Target: a RidA family protein from an unclassified Pseudonocardia.

Target sequence: MERISVNPVTWSQPMGFDQAVVVSGAGRTVYCSGQTAMSADGAPLHDGDLPAQLATSLDNLEGVLVAAGTGLAGLVRLTVYATDVDALLEHYGVLAARLGAAGVAPATTVLGVTRLAVPGQLVELEGTAAM

Starting binder: HPMTLREELEELMRLLEEEYEAVMAEVEDPEQRAAIEQIYREEKAFAQRSLRENPEEKALKRVRAAIGIMRAINENVRAAR

Predicted starting complex, target first:
């Protein structure tokens, strides 16, 4: 598998994401369901605590990726849904630290939504990986 | 006595500059420095625009977002070493 970072403009690289990622020769692609701060039993966690919800959502995304045979390092695409984009950006370092530790810069979108499906959830992560 | 919203704003704008300077102290590559400087200028402009267009509480949130972006850049720069 080849993975090529594509940055005709470079402003996103300090933030830890690429403008595009080209994948060729991948044997497997993983499309993850959206991940929020839910326990293994489906109970919502960390009500009102966006940085804790972001950290837990990342843990859940990593868990799904590991179960699929990869990890955070396999991410090629990440979409971040937030109910309050400014609050998400205030705590973006949580995401940046985890992706940086994994050595990965996925093509990333951050956008606001009116609400998420589970009441009290403030952030949701939708990942795609290649391996 | 408790800080006014204006005093809190002034402190946050100072912190934003301090975070930017901390990142720039760690980065020598000219292209990377230019990218970070551009982000800082745009985030500062977004914060200033919010002060003109929004209630003070919302403007404070935007400045905190800008600070968060600078901190995230710092985390990413350090992780790449």
């Amino acid at each position: 598998m080849e993975r090529i970072s594509v940055n005709p403009v470079t402003w996103s690289q300090p933030m830890g994401f690429d403008q595009a990622v080209v994948v060729s020769g991948a044997g497997r692609t993983v499309y993850c369901s959206g991940q929020t701060a839910m326990s293994a039993d489906g109970a919502p966690l960390h009500d009102g605590d966006l940085p804790a919800q972001l950290a837990t959502s990342l843990d859940n995304l990593e868990g799904v990726l590991v179960a699929a045979g990869t990890g955070l390092a396999g991410l090629v695409r990440l979409t971040v849904y937030a109910t309050d984009v400014d609050a998400l950006l205030e705590h973006y370092g949580v995401l940046a630290a985890r992706l940086g530790a994994a050595g990965v810069a996925p093509a990333t979108t951050v956008l606001g939504v009116t609400r998420l499906a589970v009441p009290g959830q403030l952030v949701e992560l939708e990942g795609t990986a290649a391996m | 006595h408790p800080m006014t919203l204006r005093e809190e704003l002034e402190e946050l704008m100072r912190l934003l500059e301090e975070e930017y300077e901390a990142v720039m102290a760690e980065v020598e590559d000219p292209e990377q420095r230019a990218a970070i400087e551009q982000i800082y200028r745009e985030e500062k402009a977004f914060a200033q625009r919010s002060l003109r267009e929004n209630p003070e509480e919302k403007a404070l949130k935007r400045v905190r977002a800008a600070i968060g972006i600078m901190r995230a850049i710092n985390e990413n720069v350090r992780a790449a070493r």

All structures and binding effects described here were predicted by a model, and experiments might show otherwise.

## Variant 1

Arg64→Asn + Ala65→Ile + Ala72→Glu + Glu75→Ile, all in binder helix 3, was predicted to impair binding severely relative to the starting baseline. The original residues had rested against target Glu90, Asp86, Tyr92 and Ala97, respectively. The variant could not be placed reliably on the target. A charged side chain crowded against target Tyr92 was one plausible cause.

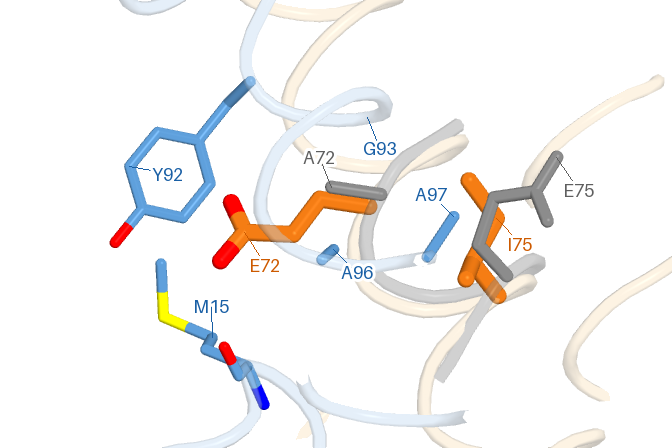
Ala72→Glu and Glu75→Ile near target Tyr92 and Ala97, with old side chains gray, new ones orange and target residues blue. Each close-up shows one of several predicted models, with close polar atoms joined by dashes; only those that persist from model to model count as bonds in the text.

## Variant 2

The calculation strongly disfavored Arg6→Glu + Glu28→Thr + Glu75→Ala + Asn76→Tyr. Binder Asn76 had hydrogen-bonded to the backbone of target Gln13 and Pro14. Tyrosine instead reached target Gly16, Ala96, Leu99 and Gly100 and bonded to the Val104 backbone. Binder Ile39 lost target Pro14, and binder Ile69 lost target Met15. Ala75 still met target Ala97, while binder positions 6 and 28 lay outside the interface. This mixture of gains and losses did not clearly explain the decline.

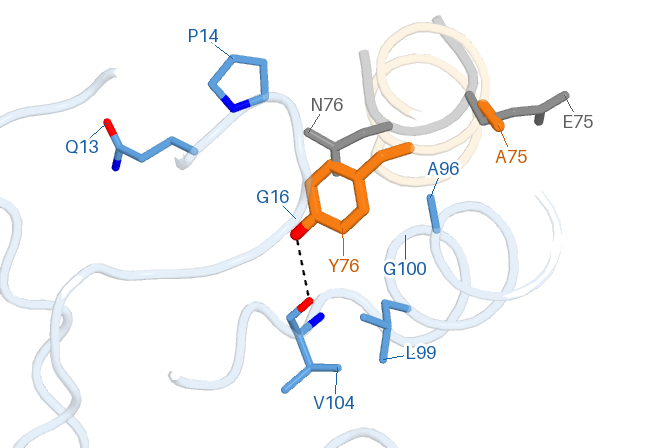
Asn76→Tyr and Glu75→Ala with target Pro14, Ala96, Leu99 and Val104.

## Variant 3

Ala65→Lys + Gly68→Arg + Asn76→Ile was predicted to be very damaging, and no dependable complex emerged. Isoleucine could not supply asparagine's side-chain hydrogen bonds. Binder Gly68 had grazed target Leu89, Glu90 and Gly93, where there may have been no room for arginine.

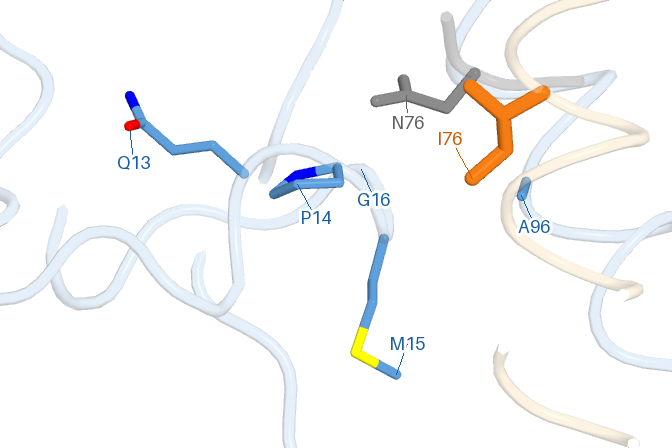
Asn76→Ile beside target Gln13, Pro14 and Met15.

## Variant 4

Ala35→Leu + Lys61→Leu + Arg64→Met was heavily disfavored by the calculation. In binder helix 2, Leu35 kept target Pro14 and added Thr10, and in helix 3 Met64 still lay against target Glu90. Leu61, however, gave up the salt bridge to target Asp84. Removing two positive charges beside this acidic patch probably outweighed the added packing.

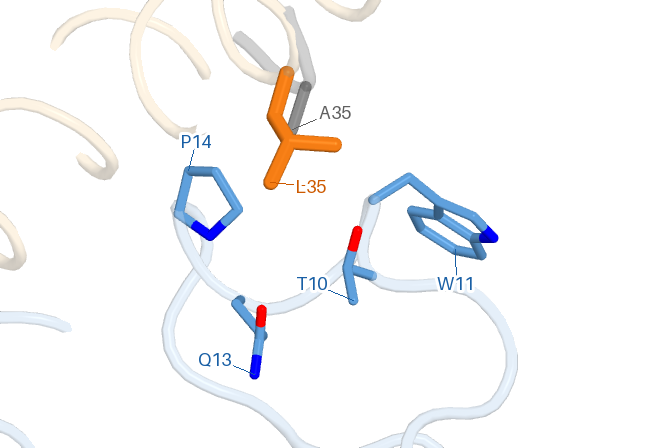
Ala35→Leu near target Thr10, Trp11 and Pro14.

## Variant 5

Ile39→Leu + Ile69→Lys + Asn76→His was predicted to be tolerated, with no clear gain, so the baseline stayed. Leu39 withdrew from target Pro14 and Met15, whereas Lys69 kept target Met15 and Leu89, presumably through its hydrocarbon stem. His76 exchanged the old backbone hydrogen bonds for one to target Ala96. New contacts from binder Gln32, including a hydrogen bond to target Gln13, may have offset the losses.

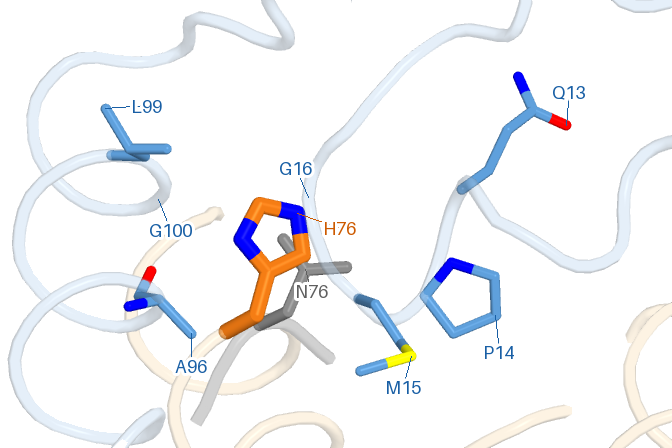
Asn76→His among target Pro14, Met15, Gly16 and Ala96.

## Variant 6

Arg62→Glu + Ile69→Val + Glu75→Asn + Ala79→Glu was predicted to impair binding greatly, and the binding mode became uncertain. Binder Arg62 had formed a salt bridge with target Asp86, so reversing its charge may have introduced repulsion. Valine also offered less reach toward target Met15 and Leu89, and Glu79 put a charge where alanine had met target Gly100.

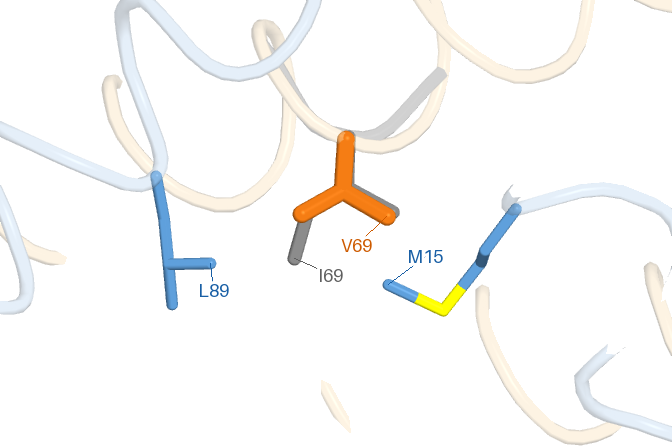
Ile69→Val with target Met15 and Leu89.

## Variant 7

The calculation sharply disfavored Lys61→Ala + Ala65→Tyr + Gly68→Phe + Ile73→Val and found no convincing placement. The salt-bridge partner of target Asp84 was gone, and the side chain facing target Pro14 and Met15 was shorter. Two aromatic rings in place of very small residues may also have held helix 3 away from the target.

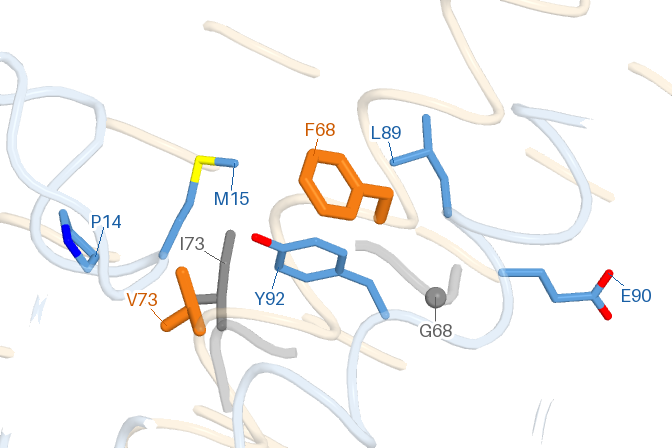
Gly68→Phe and Ile73→Val near target Pro14, Met15, Leu89 and Tyr92.

## Variant 8

Asn54→Leu + Ala72→Gly + Asn76→Tyr was predicted to improve binding and became the baseline. Tyr76 again traded the hydrogen bonds to target Gln13 and Pro14 for one to the Val104 backbone, lying against target Gly16, Ala96, Leu99 and Gly100. Gly72 only brushed target Tyr92, binder Ala79 gained target Ala97 and Ala101, and Leu54 sat in a loop with no lasting target contact.

Tyrosine had made the same contacts in variant 2, so its context evidently mattered. Removing the methyl group one turn away, at position 72, may have let the helix settle around the larger residue, although no variant isolated this effect.

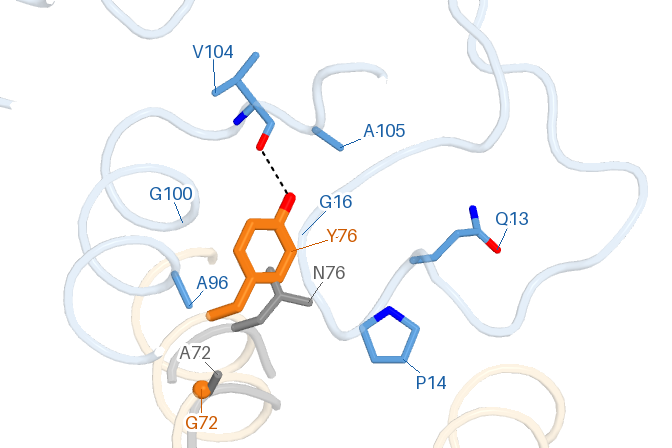
Asn76→Tyr and Ala72→Gly with target Gly16, Ala96, Gly100 and Val104.

## Variant 9

Against the new baseline, Arg62→Lys + Arg64→Asn + Gly68→Phe + Ala79→His was predicted to be highly damaging. Its contacts could not be assigned reliably. Binder Gly68 had lain close to target Leu89 and Gly93, and binder Ala79 against target Ala97, Gly100 and Ala101, suggesting that rings fitted poorly in these spaces.

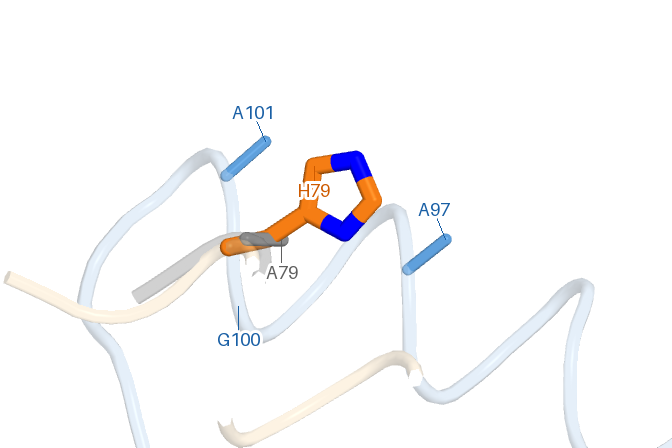
Ala79→His facing target Ala97, Gly100 and Ala101.

## Variant 10

Arg52→Asp + Lys61→Ser + Gly72→Leu + Tyr76→Ala was strongly disfavored by the calculation, which gave no trustworthy complex. Binder Arg52 had been outside the interface. Likelier causes were the removal of the tyrosine, the loss of the lysine paired with target Asp84, and added bulk facing target Tyr92, Gly93 and Ala96.

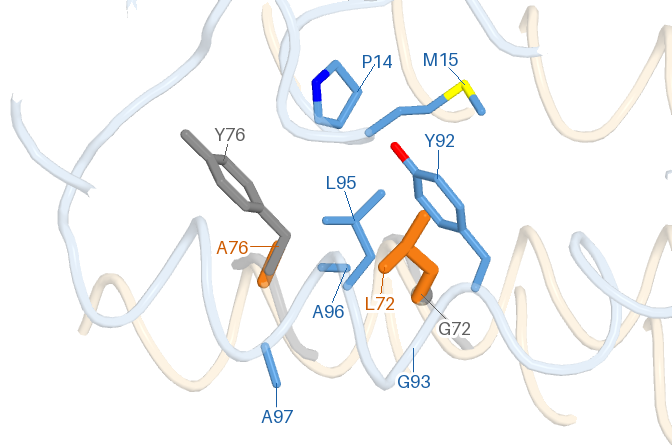
Tyr76→Ala and Gly72→Leu, overlaid on the baseline pose, near target Tyr92, Gly93 and Ala96.

## Variant 11

Arg6→Glu + Lys44→Leu + Glu75→Ala + Val77→Ala was predicted to be advantageous, and all four substitutions entered the baseline. Ala75 kept target Ala97 but let go of Gly93, and Ala77 lost valine's faint touch on target Pro14. Binder positions 6 and 44, in helices 1 and 2, made no consistent target contact. The contacts did not explain the gain, though alanine's preference for helices may have helped.

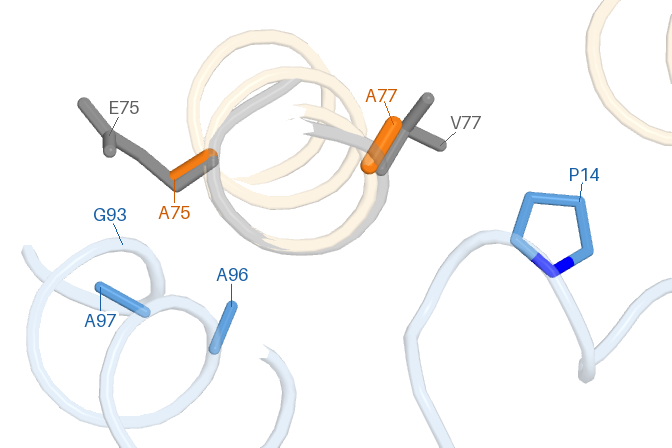
Glu75→Ala and Val77→Ala with target Pro14, Gly93 and Ala97.

## Variant 12

Ile36→His + Lys61→Gly + Arg64→His + Ala79→Asn was predicted to impair binding substantially. His36 retained little of isoleucine's contact with target Pro14, and Gly61 could not pair with target Asp84. His64 and Asn79 kept their predecessors' partners, which made the first two substitutions the more visible suspects.

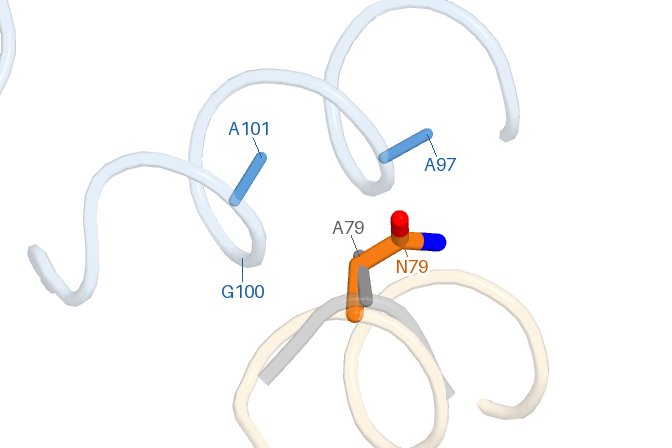
Ala79→Asn against target Ala97, Gly100 and Ala101.

## Variant 13

Lys61→Arg + Arg62→Trp + Arg64→Glu + Ala75→Lys was predicted to be severely damaging and left the binder's position unresolved. Glu64 put a negative charge where arginine had met target Glu90, so repulsion was plausible. Tryptophan also added bulk where binder Arg62 had only skimmed target Asp86 and Leu89.

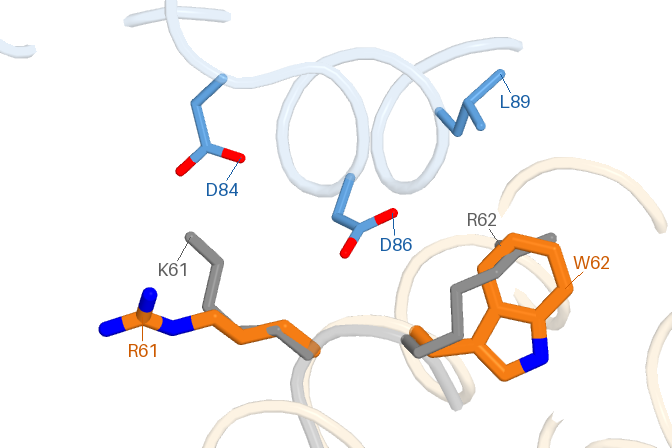
Arg62→Trp and Lys61→Arg, overlaid on the baseline pose, beside target Asp84, Asp86 and Leu89.

## Variant 14

The calculation disfavored Glu21→Arg + Gly72→Ala + Tyr76→Asn + Ala77→Val, which restored three starting residues. Ala72 regained target Tyr92, and Asn76 bonded again to the backbone of target Gln13 and Pro14, but tyrosine's broad contact was lost. Binder Ala80 also left target Gly100, and binder Ile39 left target Met15. With positions 21 and 77 making no stable contact, the result was consistent with a benefit from pairing Gly72 with Tyr76.

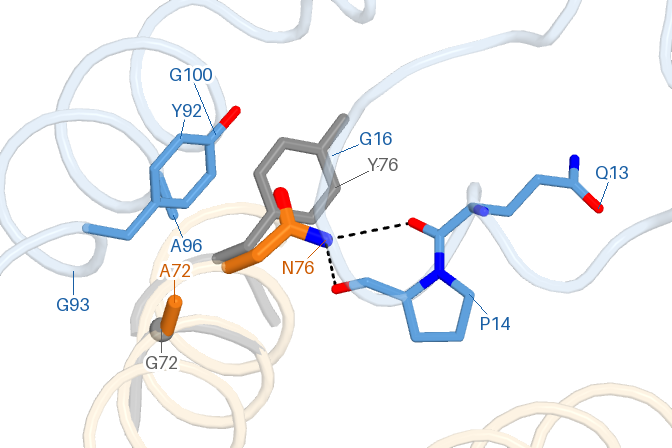
Tyr76→Asn and Gly72→Ala near target Gln13, Pro14 and Tyr92.

## Variant 15

Glu42→Val + Ala47→Ser + Arg81→Gln was predicted to be roughly neutral and was not carried forward. These binder positions, two in helix 2 and one at the C-terminus, did not engage the target before or after substitution.

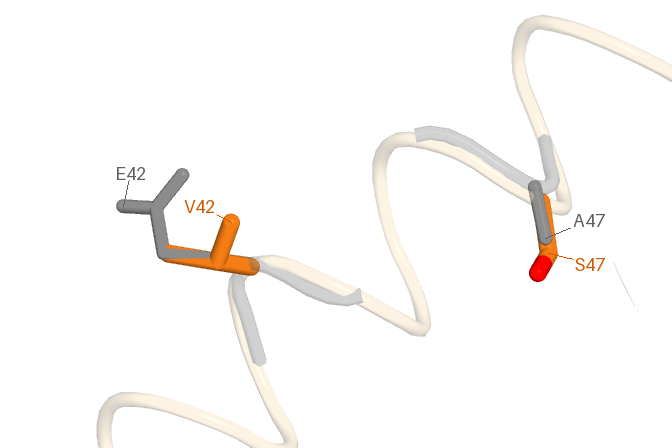
Glu42→Val and Ala47→Ser, with no target residue near enough to draw.

## Variant 16

Ile39→Met + Ala65→Asp + Ile73→Met + Ala75→Leu was predicted to impair binding sharply. Asp65 sat close to the like-charged target Asp86, and the salt bridge from binder Lys61 to target Asp84 disappeared, suggesting an electrostatic penalty. Met39 shifted from target Met15 to Trp11 and Leu75 from target Ala97 to Gly93, while Met73 kept the same partners.

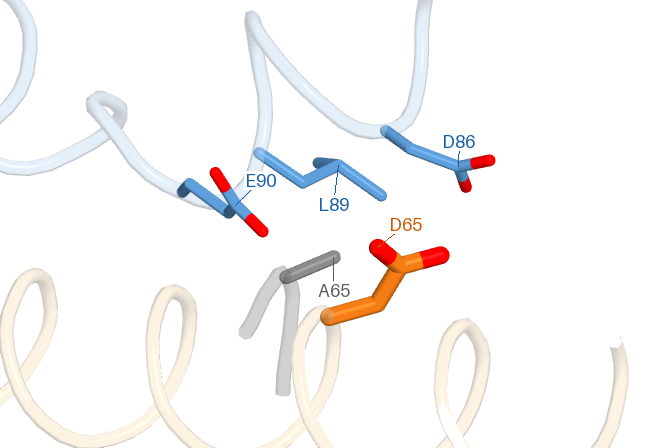
Ala65→Asp beside target Asp86, Leu89 and Glu90.

## Variant 17

Ala35→His + Ile36→Glu + Lys61→Arg + Ala65→Val was heavily disfavored by the calculation. This was despite Arg61 forming salt bridges with both target Asp84 and Asp86, and His35 hydrogen-bonding to target Thr10. Val65 reached target Leu89, but binder Ile69 lost it, and binder Ile39 lost target Met15. Disturbed hydrophobic packing, along with the charge of Glu36 against target Pro14, may have cost more than the polar contacts returned.

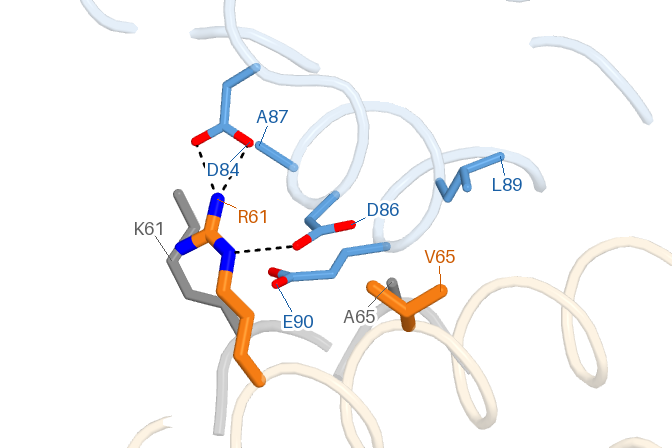
Lys61→Arg and Ala65→Val with target Asp84, Asp86 and Leu89.

## Variant 18

Ala35→Gly + Gln38→Lys + Ala65→Asn + Ala79→Tyr was predicted to be very damaging. Gly35 lost target Trp11 and Pro14, Lys38 made no lasting contact, and Tyr79 found no partners beyond alanine's. Asn65 hydrogen-bonded to target Asp86 and touched Leu89, which binder Ile69 again lost. Enlarging position 65 may have shifted the helix.

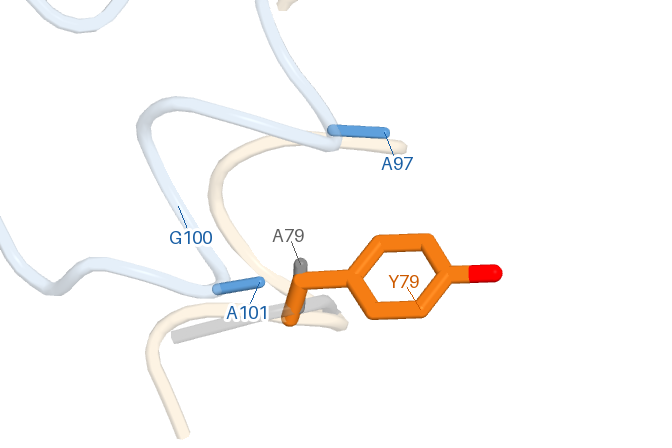
Ala79→Tyr next to target Ala97, Gly100 and Ala101.

## Final design and target preferences

The best design was variant 11, predicted to bind far better than the start. It carried Arg6→Glu + Lys44→Leu + Asn54→Leu + Ala72→Gly + Glu75→Ala + Asn76→Tyr + Val77→Ala.

Final binder: HPMTLEEELEELMRLLEEEYEAVMAEVEDPEQRAAIEQIYREELAFAQRSLRELPEEKALKRVRAAIGIMRGINAYARAAR

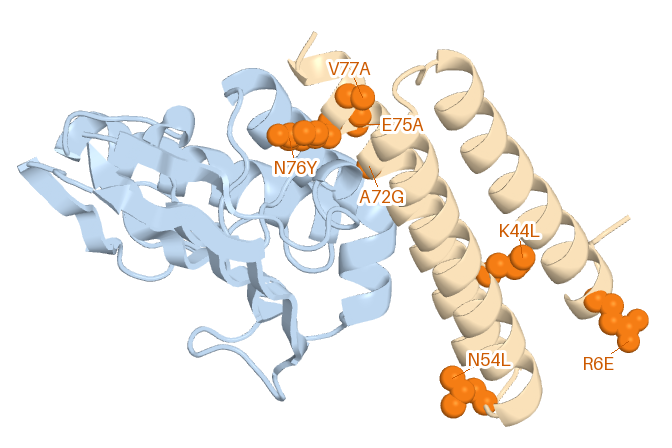
The final complex, with the target pale blue, the binder pale orange and side chains that differ from the start as orange spheres.

Substitutions always came in groups, so preferences at single positions remained inferences. The predictions favored tyrosine at binder position 76, reaching target Leu99 and the Val104 backbone, when accompanied by glycine at 72. Around it they favored a flat face on helix 3, with Ala65, Gly68, Ala75 and Ala79 lying along the helical target surface from Asp86 to Ala101. Every variant that enlarged position 65, 68 or 79, or went beyond alanine at 72, fared much worse.

The favored design also kept nonpolar side chains, binder Ala35, Ile36, Ile39, Ile69 and Ile73, over target Trp11, Pro14, Met15 and Leu89. Positive charge from binder Lys61 and Arg64 faced target Asp84, Asp86 and Glu90. The predictions argued against removing those charges, placing acidic residues beside that patch, or gaining polar contacts at the expense of close hydrophobic packing.